Side-chain requirements of a minibinder against a DUF4440 domain

The site on this DUF4440 domain-containing protein from Lactiplantibacillus posed a mixed chemical problem. Aromatic and aliphatic side chains lay among polar groups on strands, loops and a helix, so a binder had to cover greasy surface without stranding hydrogen-bonding partners. All structures and changes in binding described here were computed, and none was measured.

Target sequence: MTNKDVLALYRTYNQAMAARDVVTLNHLLTPSFTLTHMTGYQQSRAEWLSQIKDGTMGYQASKEHHVTIDQIDTAHWHLVGQNLVTASVYGGAVQDWPLTSEMQLAVVNGQLQILTAVVTTY

Starting 75-residue binder: MREEIERIIEEMREVAKDDRYGLFMALQARQLLKAGNLDGILQSAETAKERPEMRGSEEFDELVDRLEAAAEAAR

A model of the two together, with the target as the first chain:
């Protein structure tokens, strides 16, 4: 696994998110995955995917602006990605959200997966 | 009590204008209130006060203080 594999996974994650493809997302995330919103509110994998499926997190598009990837060891990476995400969140109007995603990724049972995501704005 | 929290949240949304953090916080707080999750609202208020990069206008920050107080009183 290289930084190129991590970048490909990040792009698949954003494409799946924008398509509301919870099946693909479920495959990319560890069972214990958490997403922490910019407010500090932390969601489990189940809560976040449920909210994508029901439209509470109503993602529509994601445009990549910048990505930095650092390999921590043979099986762990840290990624900081900046994407302009078009979404209706929490029943609000559809708008563009400049989001920074800070991610920890690992190879788990031979598969690259996302352990955590912390989301802020840029 | 919940009506007061709801009014504070609506005012936060209006005052946030183009502030993405403030708008997201207000929208999330409205969802949390609907779900009865006052602890989540309190956590978001504490986070906003602890992180200088997440501070809004003085008017918005005063609303965050009022939100925290109202949510604490309702808990």
């Amino acid at each position: 696994m290289t930084n190129k594999d991590v970048l490909a996974l990040y792009r698949t994650y954003n494409q799946a998110m924008a398509a509301r493809d919870v099946v693909t997302l479920n495959h990319l995330l560890t069972p214990s995955f958490t997403l922490t919103h910019m407010t500090g509110y932390q969601q489990s994998r189940a809560e976040w995917l449920s909210q994508i499926k029901d439209g509470t997190m109503g993602y529509q598009a994601s445009k990549e602006h910048h990505v930095t990837i650092d390999q921590i060891d043979t099986a762990h990476w840290h990624l900081v990605g900046q994407n302009l995400v078009t979404a209706s969140v929490y029943g609000g109007a559809v708008q563009d959200w400049p989001l920074t995603s800070e991610m920890q990724l690992a190879v788990v049972n031979g598969q690259l997966q996302i352990l955590t995501a912390v989301v802020t704005t840029y | 009590m919940r009506e007061e929290i709801e009014r504070i949240i609506e005012e936060m949304r209006e005052v946030a204008k183009d502030d993405r953090y403030g708008l997201f916080m207000a929208l999330q707080a409205r969802q949390l209130l609907k779900a009865g999750n006052l602890d989540g609202i309190l956590q978001s208020a504490e986070t906003a006060k602890e992180r200088p990069e997440m501070r809004g206008s003085e008017e918005f920050d005063e609303l965050v203080d009022r939100l925290e107080a109202a949510a604490e009183a309702a808990r």

The starting binder presented mainly its second helix, which ran from the target's W97 past M38 and T39 to Y90 and Y41. Each variant was built from the current lead, the best design up to that point, and compared with it.

1. R20P replaced a helix 2 arginine that lay against the target's W97 and P98. Given this edit, the binder was predicted to bind better, and the variant became the current lead. Proline kept only the W97 contact, so the benefit may have come from stiffening the start of the helix.

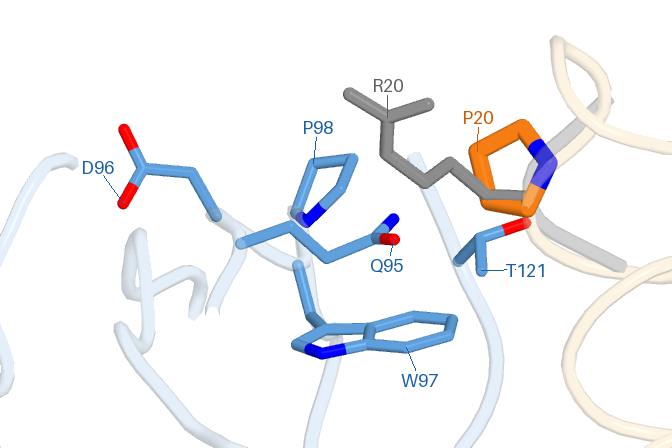
R20P beside target Q95, W97 and P98, with the old side chain gray, the new one orange and the target's residues blue. In every panel, a dashed line is a polar contact in that particular model; the text follows the consensus of the predictions, so the two can differ.

2. Q43Y changed a helix 3 glutamine that hydrogen-bonded to the backbone of target G40. For this variant, the modelled interface bound far worse. Tyrosine rested against G40 without that bond, and binder T47 lost its bond to the target's T39 backbone. The ring probably suited this polar edge poorly.

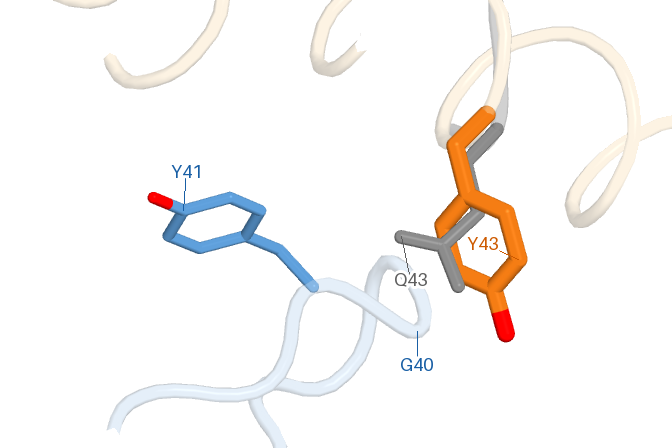
Q43Y near target G40 and Y41.

3. L32I altered a helix 2 leucine touching target Y41. Predicted binding was greatly enhanced, and the edit was carried forward. Isoleucine still met Y41, while binder P20 gained target Q95, binder Y21 gained W97, and binder Q43 bonded to the Q42 backbone. Binder L23 and L27 left W97. The differently branched side chain may have reseated the helix.

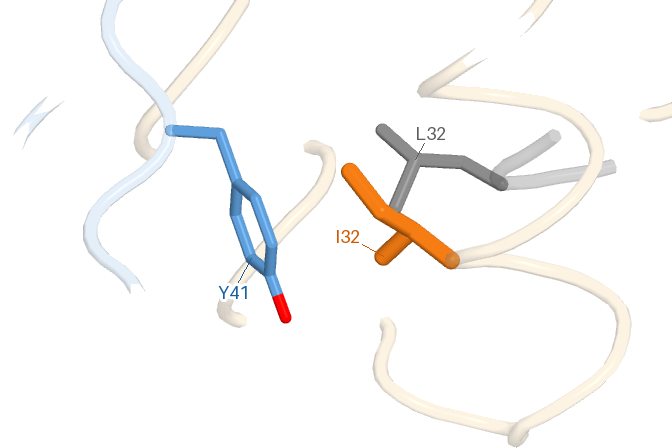
L32I beside target Y41.

4. F24L replaced the helix 2 phenylalanine nested among target H37, M38, T39, V89, Y90 and W97. It appeared detrimental to predicted binding. Leucine retained these neighbours except H37, suggesting that it filled the pocket less completely than a flat aromatic ring.

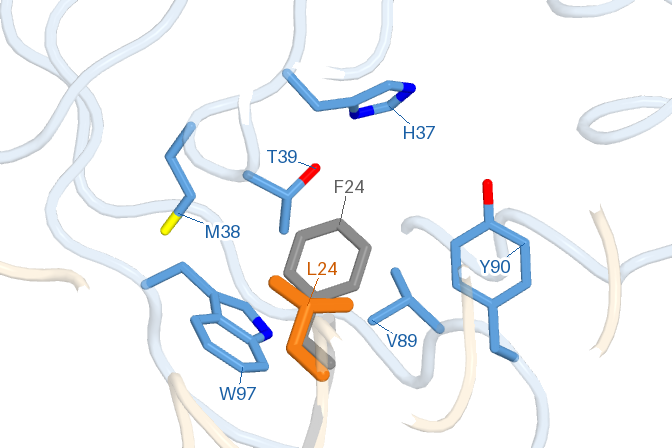
F24L among target H37, M38, T39, V89, Y90 and W97.

5. P20R, F24L and L27M together changed the proline against target Q95 and W97, the pocket phenylalanine, and a leucine against target Y90. With these edits, the binder was expected to bind worse. Arginine hydrogen-bonded to target Q95 and the D96 backbone, and methionine kept Y90, but L24 missed H37 and V89. The new bonds evidently did not offset a set containing substitutions already disfavoured singly.

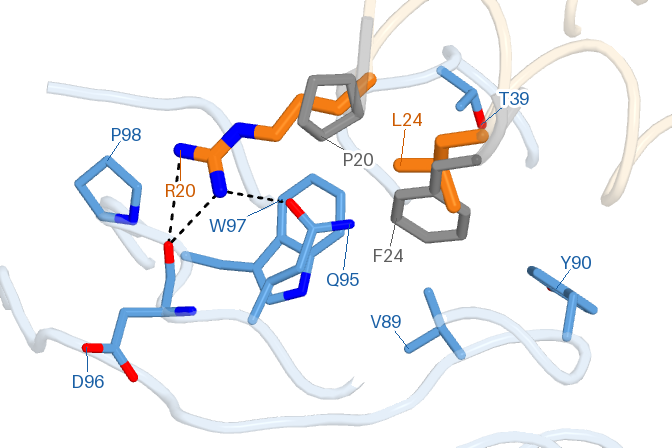
F24L and P20R near target V89, Y90, Q95, D96 and W97.

6. Y21H, F24L and Q43L altered a helix 2 tyrosine touching target M38 and W97, the pocket ring, and the glutamine bonded to the target's Q42 backbone. The computed interface bound far worse. Histidine traded W97 for T121, L24 again missed H37, and L43 only grazed G40. The loss exceeded that of F24L alone, implicating one or both of the other edits.

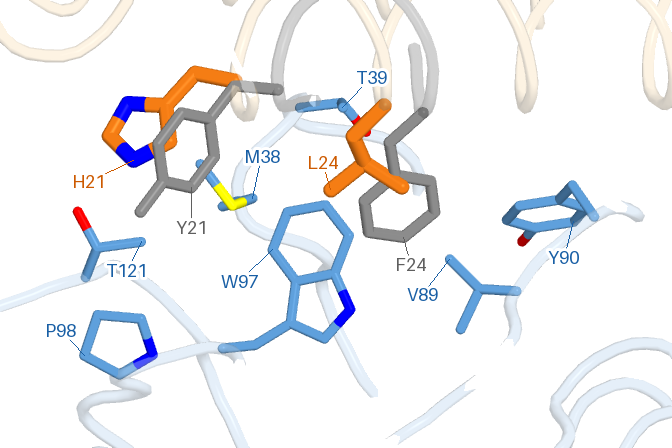
F24L and Y21H near target M38, Y90, W97 and T121.

7. L27E placed an acid on helix 2 where leucine met target Y90. Predicted binding was essentially preserved, and the current lead stood. Glutamate also lay against Y90, probably through its methylene groups, leaving the charge toward water.

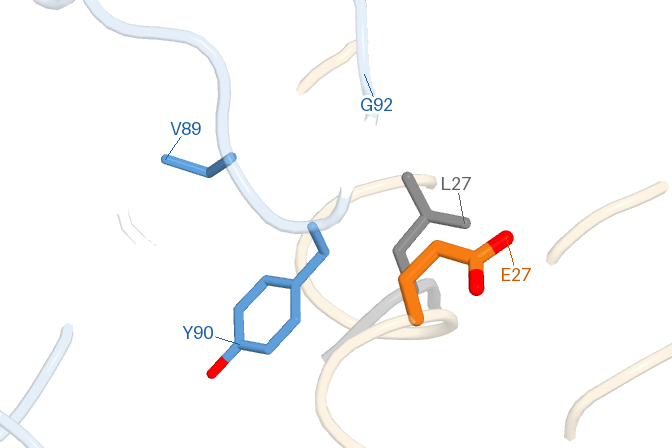
L27E near target V89, Y90 and G92.

8. Y21H, F24M and A48V changed the tyrosine against target M38 and W97, the pocket ring, and a helix 3 alanine that skimmed target T39. The combination appeared highly detrimental to modelled binding. Histidine added T121 and valine pressed against T39, but methionine reached neither V89 nor Y90. An underfilled pocket was plausible, although no edit was isolated.

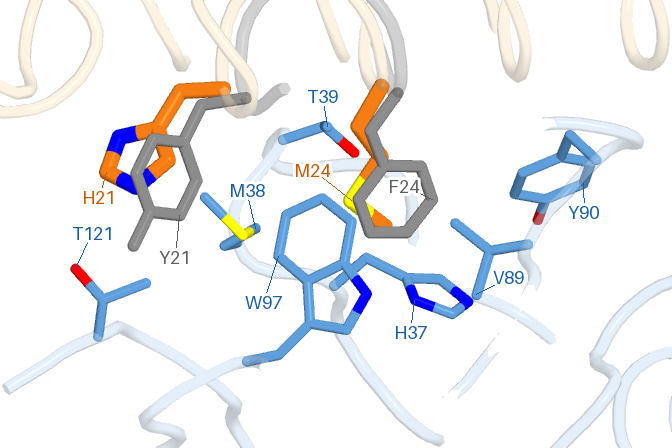
F24M and Y21H near target M38, V89, Y90, W97 and T121.

9. R51K replaced a loop arginine that hydrogen-bonded to the backbones of target H37, M38 and V119 and touched M38 and T120. Given lysine, the binder was predicted to bind far worse. Only the M38 bond survived, and binder E53 lost its hold on target T121. Charge was conserved, so the branched array of donors in the guanidinium group probably mattered.

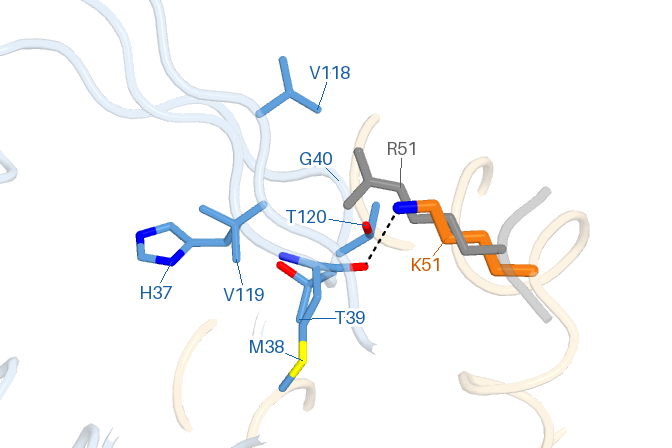
R51K near target H37, M38, V119 and T120.

10. Q28H changed a helix 2 glutamine that hydrogen-bonded to target T39 and Y90 and lay against Y41 and Y90. For this variant, the modelled interface bound far worse. Histidine touched both tyrosines but made neither bond, and the binder shifted position. Its rigid ring presumably could not reproduce the reach and geometry of the amide.

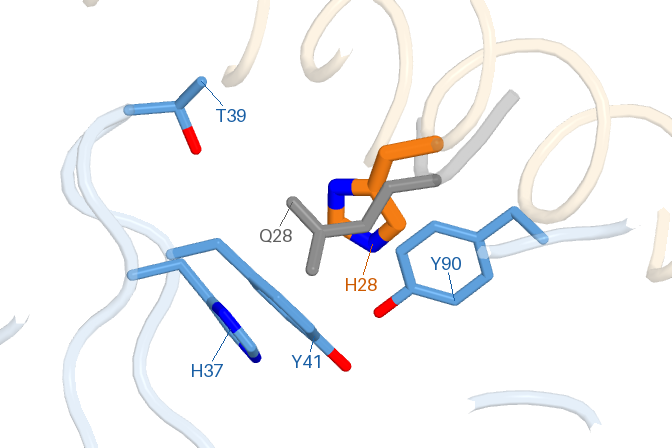
Q28H among target T39, Y41 and Y90.

11. M1P, F24Y and I32L altered the terminal methionine, which had no steady target contact, the pocket ring, and the isoleucine against target Y41. Predicted binding was diminished. P1 stayed clear of the target, Y24 hydrogen-bonded to H37, and L32 still met Y41. Undoing L32I could have accounted for the loss, leaving the value of the added hydroxyl unresolved.

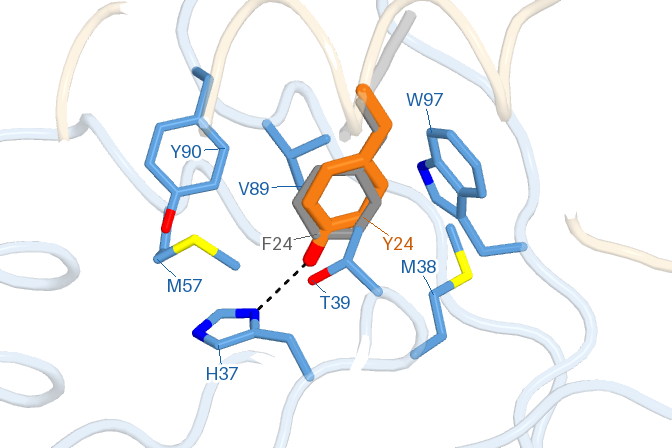
F24Y among target H37, M38, V89, Y90 and W97.

12. Y21F, L27F and M54W changed the tyrosine against target M38 and W97, the leucine against Y90, and a loop methionine against M38 and T39. The set appeared strongly detrimental to computed binding. F21 touched T39 instead, F27 kept Y90, and W54 found no steady contact. Lost cover around target M38 may have contributed, though the edits could not be separated.

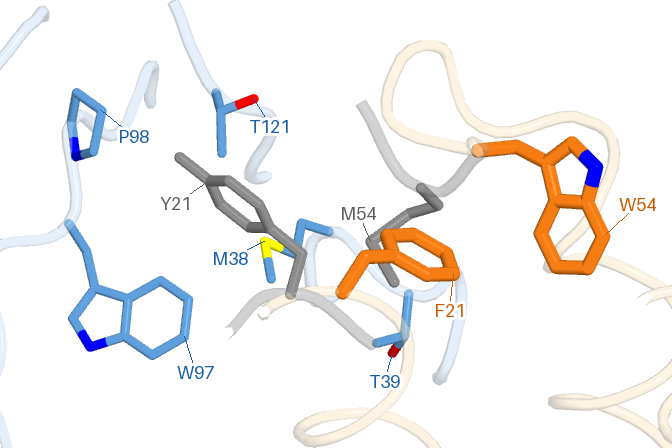
Y21F and M54W near target M38, T39 and W97.

13. P20R, Q31A and I32L replaced the proline against target Q95 and W97, a helix 2 glutamine against Y90, and the isoleucine against Y41. So edited, the binder was expected to bind far worse. Arginine again bonded to target Q95 and the D96 backbone, while A31 and L32 kept their tyrosine neighbours. Reversing both accepted edits offered a likely explanation without implicating alanine.

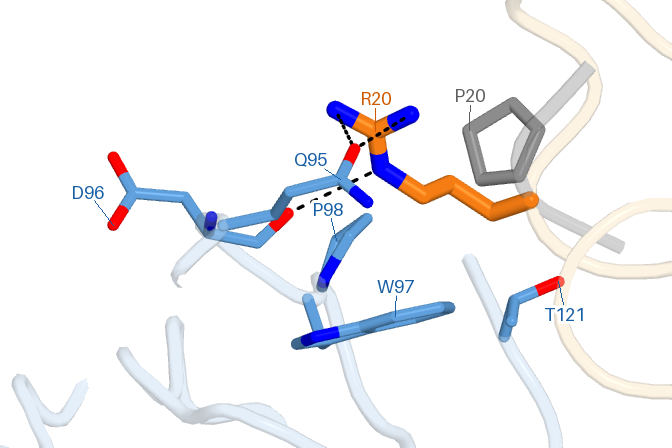
P20R near target Q95, D96 and W97, with the old binder laid onto the new pose.

14. R51Q put a neutral amide in place of the arginine bonded to the target's H37, M38 and V119 backbones. The predicted interface bound worse. Glutamine only brushed M38, and binder E53 again lost target T121, supporting a need for arginine's reach and donors. The contacts did not explain why lysine had fared worse still.

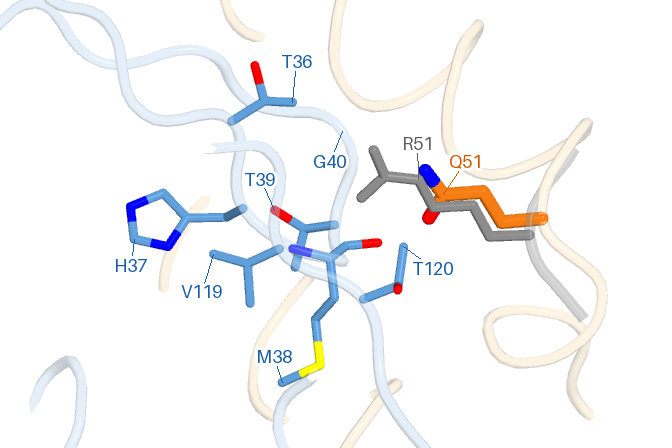
R51Q near target H37, M38, V119 and T120.

15. Q28M, I32F and S44Y changed the glutamine bonded to target T39 and Y90, the isoleucine against Y41, and a helix 3 serine that bonded to the T39 backbone and touched Y41. Predicted binding was greatly diminished. No reliable binding arrangement emerged, so new contacts could not be assigned. Lost hydrogen bonds and crowding around Y41 were both possible causes.

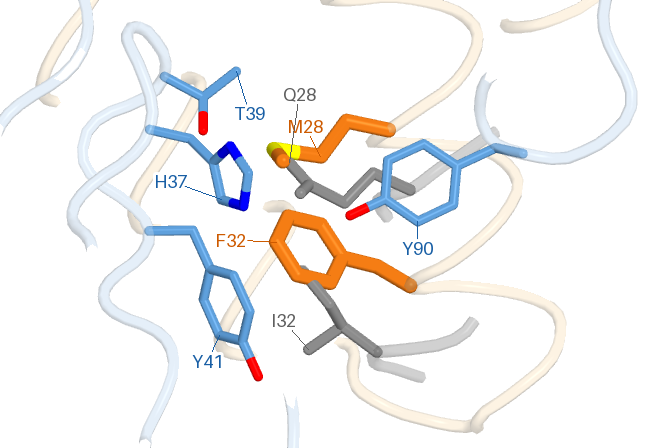
Q28M and I32F near target T39, Y41 and Y90.

16. E53K reversed the charge of a loop glutamate that touched target T121 and hydrogen-bonded to its backbone. It appeared highly detrimental to modelled binding. Lysine made no steady contact, and binder P20, Y21 and Q43 also lost contacts. An amine cannot replace a carboxylate as an acceptor, which probably released this end of the interface.

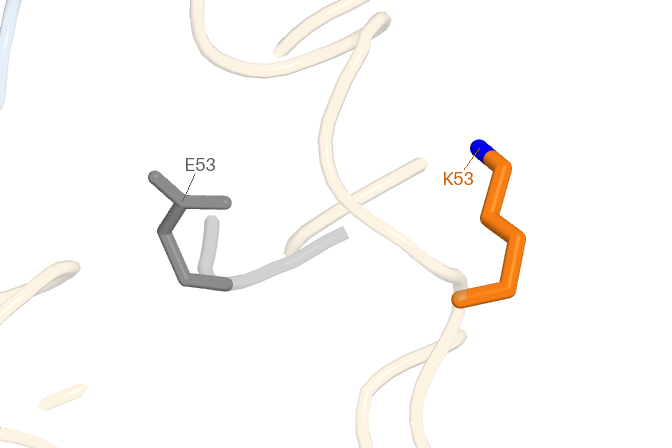
E53K, with the old binder laid onto the new pose and no target residue close enough to be drawn.

17. M25E, Q28L and R51E altered a helix 2 methionine against target T39, the glutamine bonded to T39 and Y90, and the backbone-binding arginine. With these edits, the binder was predicted to bind far worse. Its placement was too uncertain to interpret, but positions 28 and 51 had each proved sensitive alone, making the loss of their hydrogen bonds a likely cause.

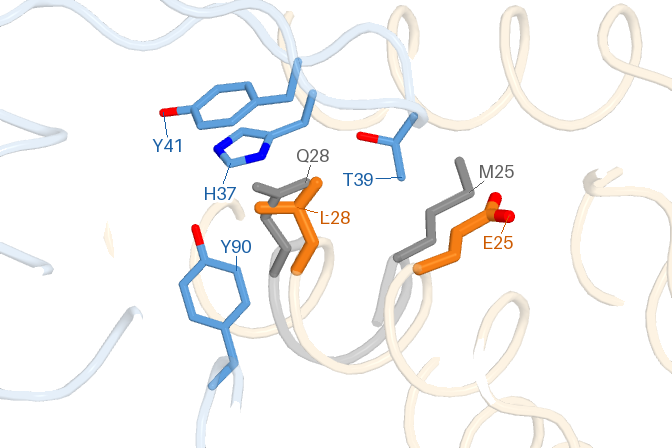
Q28L and M25E near target T39, Y41 and Y90.

18. M1G, Q31D and A35K changed the glutamine against target Y90, along with the terminal methionine and a helix 2 alanine, neither of which steadily touched the target. The computed interface bound better, and the variant became the current lead. G1 remained free. D31 kept Y90 and hydrogen-bonded to target Q51, though it approached the like charge of target E47, while K35 formed a salt bridge with E47. Lysine may have offset that repulsion, but no single edit could be credited.

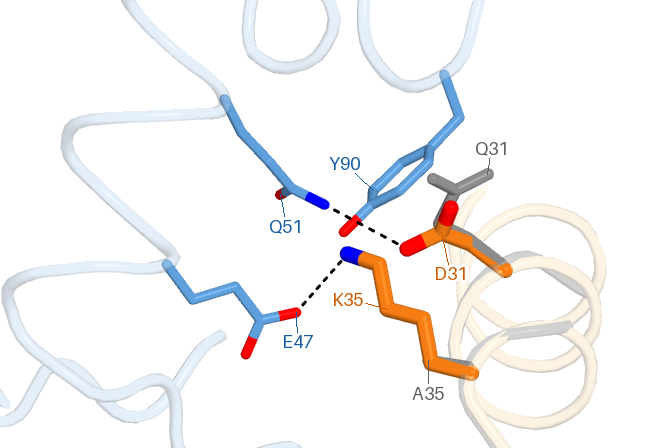
Q31D and A35K near target E47, Q51 and Y90.

The best design overall carried M1G, R20P, Q31D, L32I and A35K. It had a confidently modelled interface and was predicted to bind far better than the start.

Final binder: GREEIERIIEEMREVAKDDPYGLFMALQARDILKKGNLDGILQSAETAKERPEMRGSEEFDELVDRLEAAAEAAR

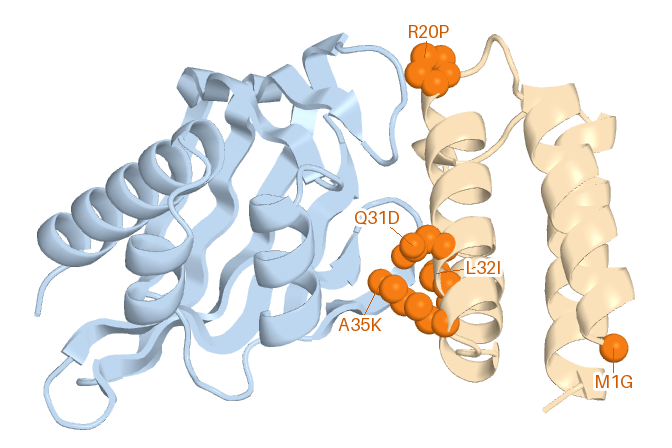
The final complex, with the target pale blue, the binder pale orange and the side chains that differ from the start shown as orange spheres.

For this target, the predictions favoured an aromatic ring at binder position 24, filling the pocket between target M38, Y90 and W97, and glutamine at 28, bonding to target T39 and Y90. In the binder's loop, they favoured arginine at 51 and glutamate at 53, both engaging target backbone. Isoleucine was preferred to leucine at 32, proline to arginine at 20, and glutamine to tyrosine at 43, whereas position 27 tolerated an acid. Aspartate at 31 and lysine at 35, facing target Q51 and E47, were supported only as part of a set, as was keeping the binder's Y21 and M54. The changes to avoid were shrinking the pocket ring, reversing the charge at 53, and substituting side chains, even similar ones, that could not keep the hydrogen bonds at 28, 43 and 51.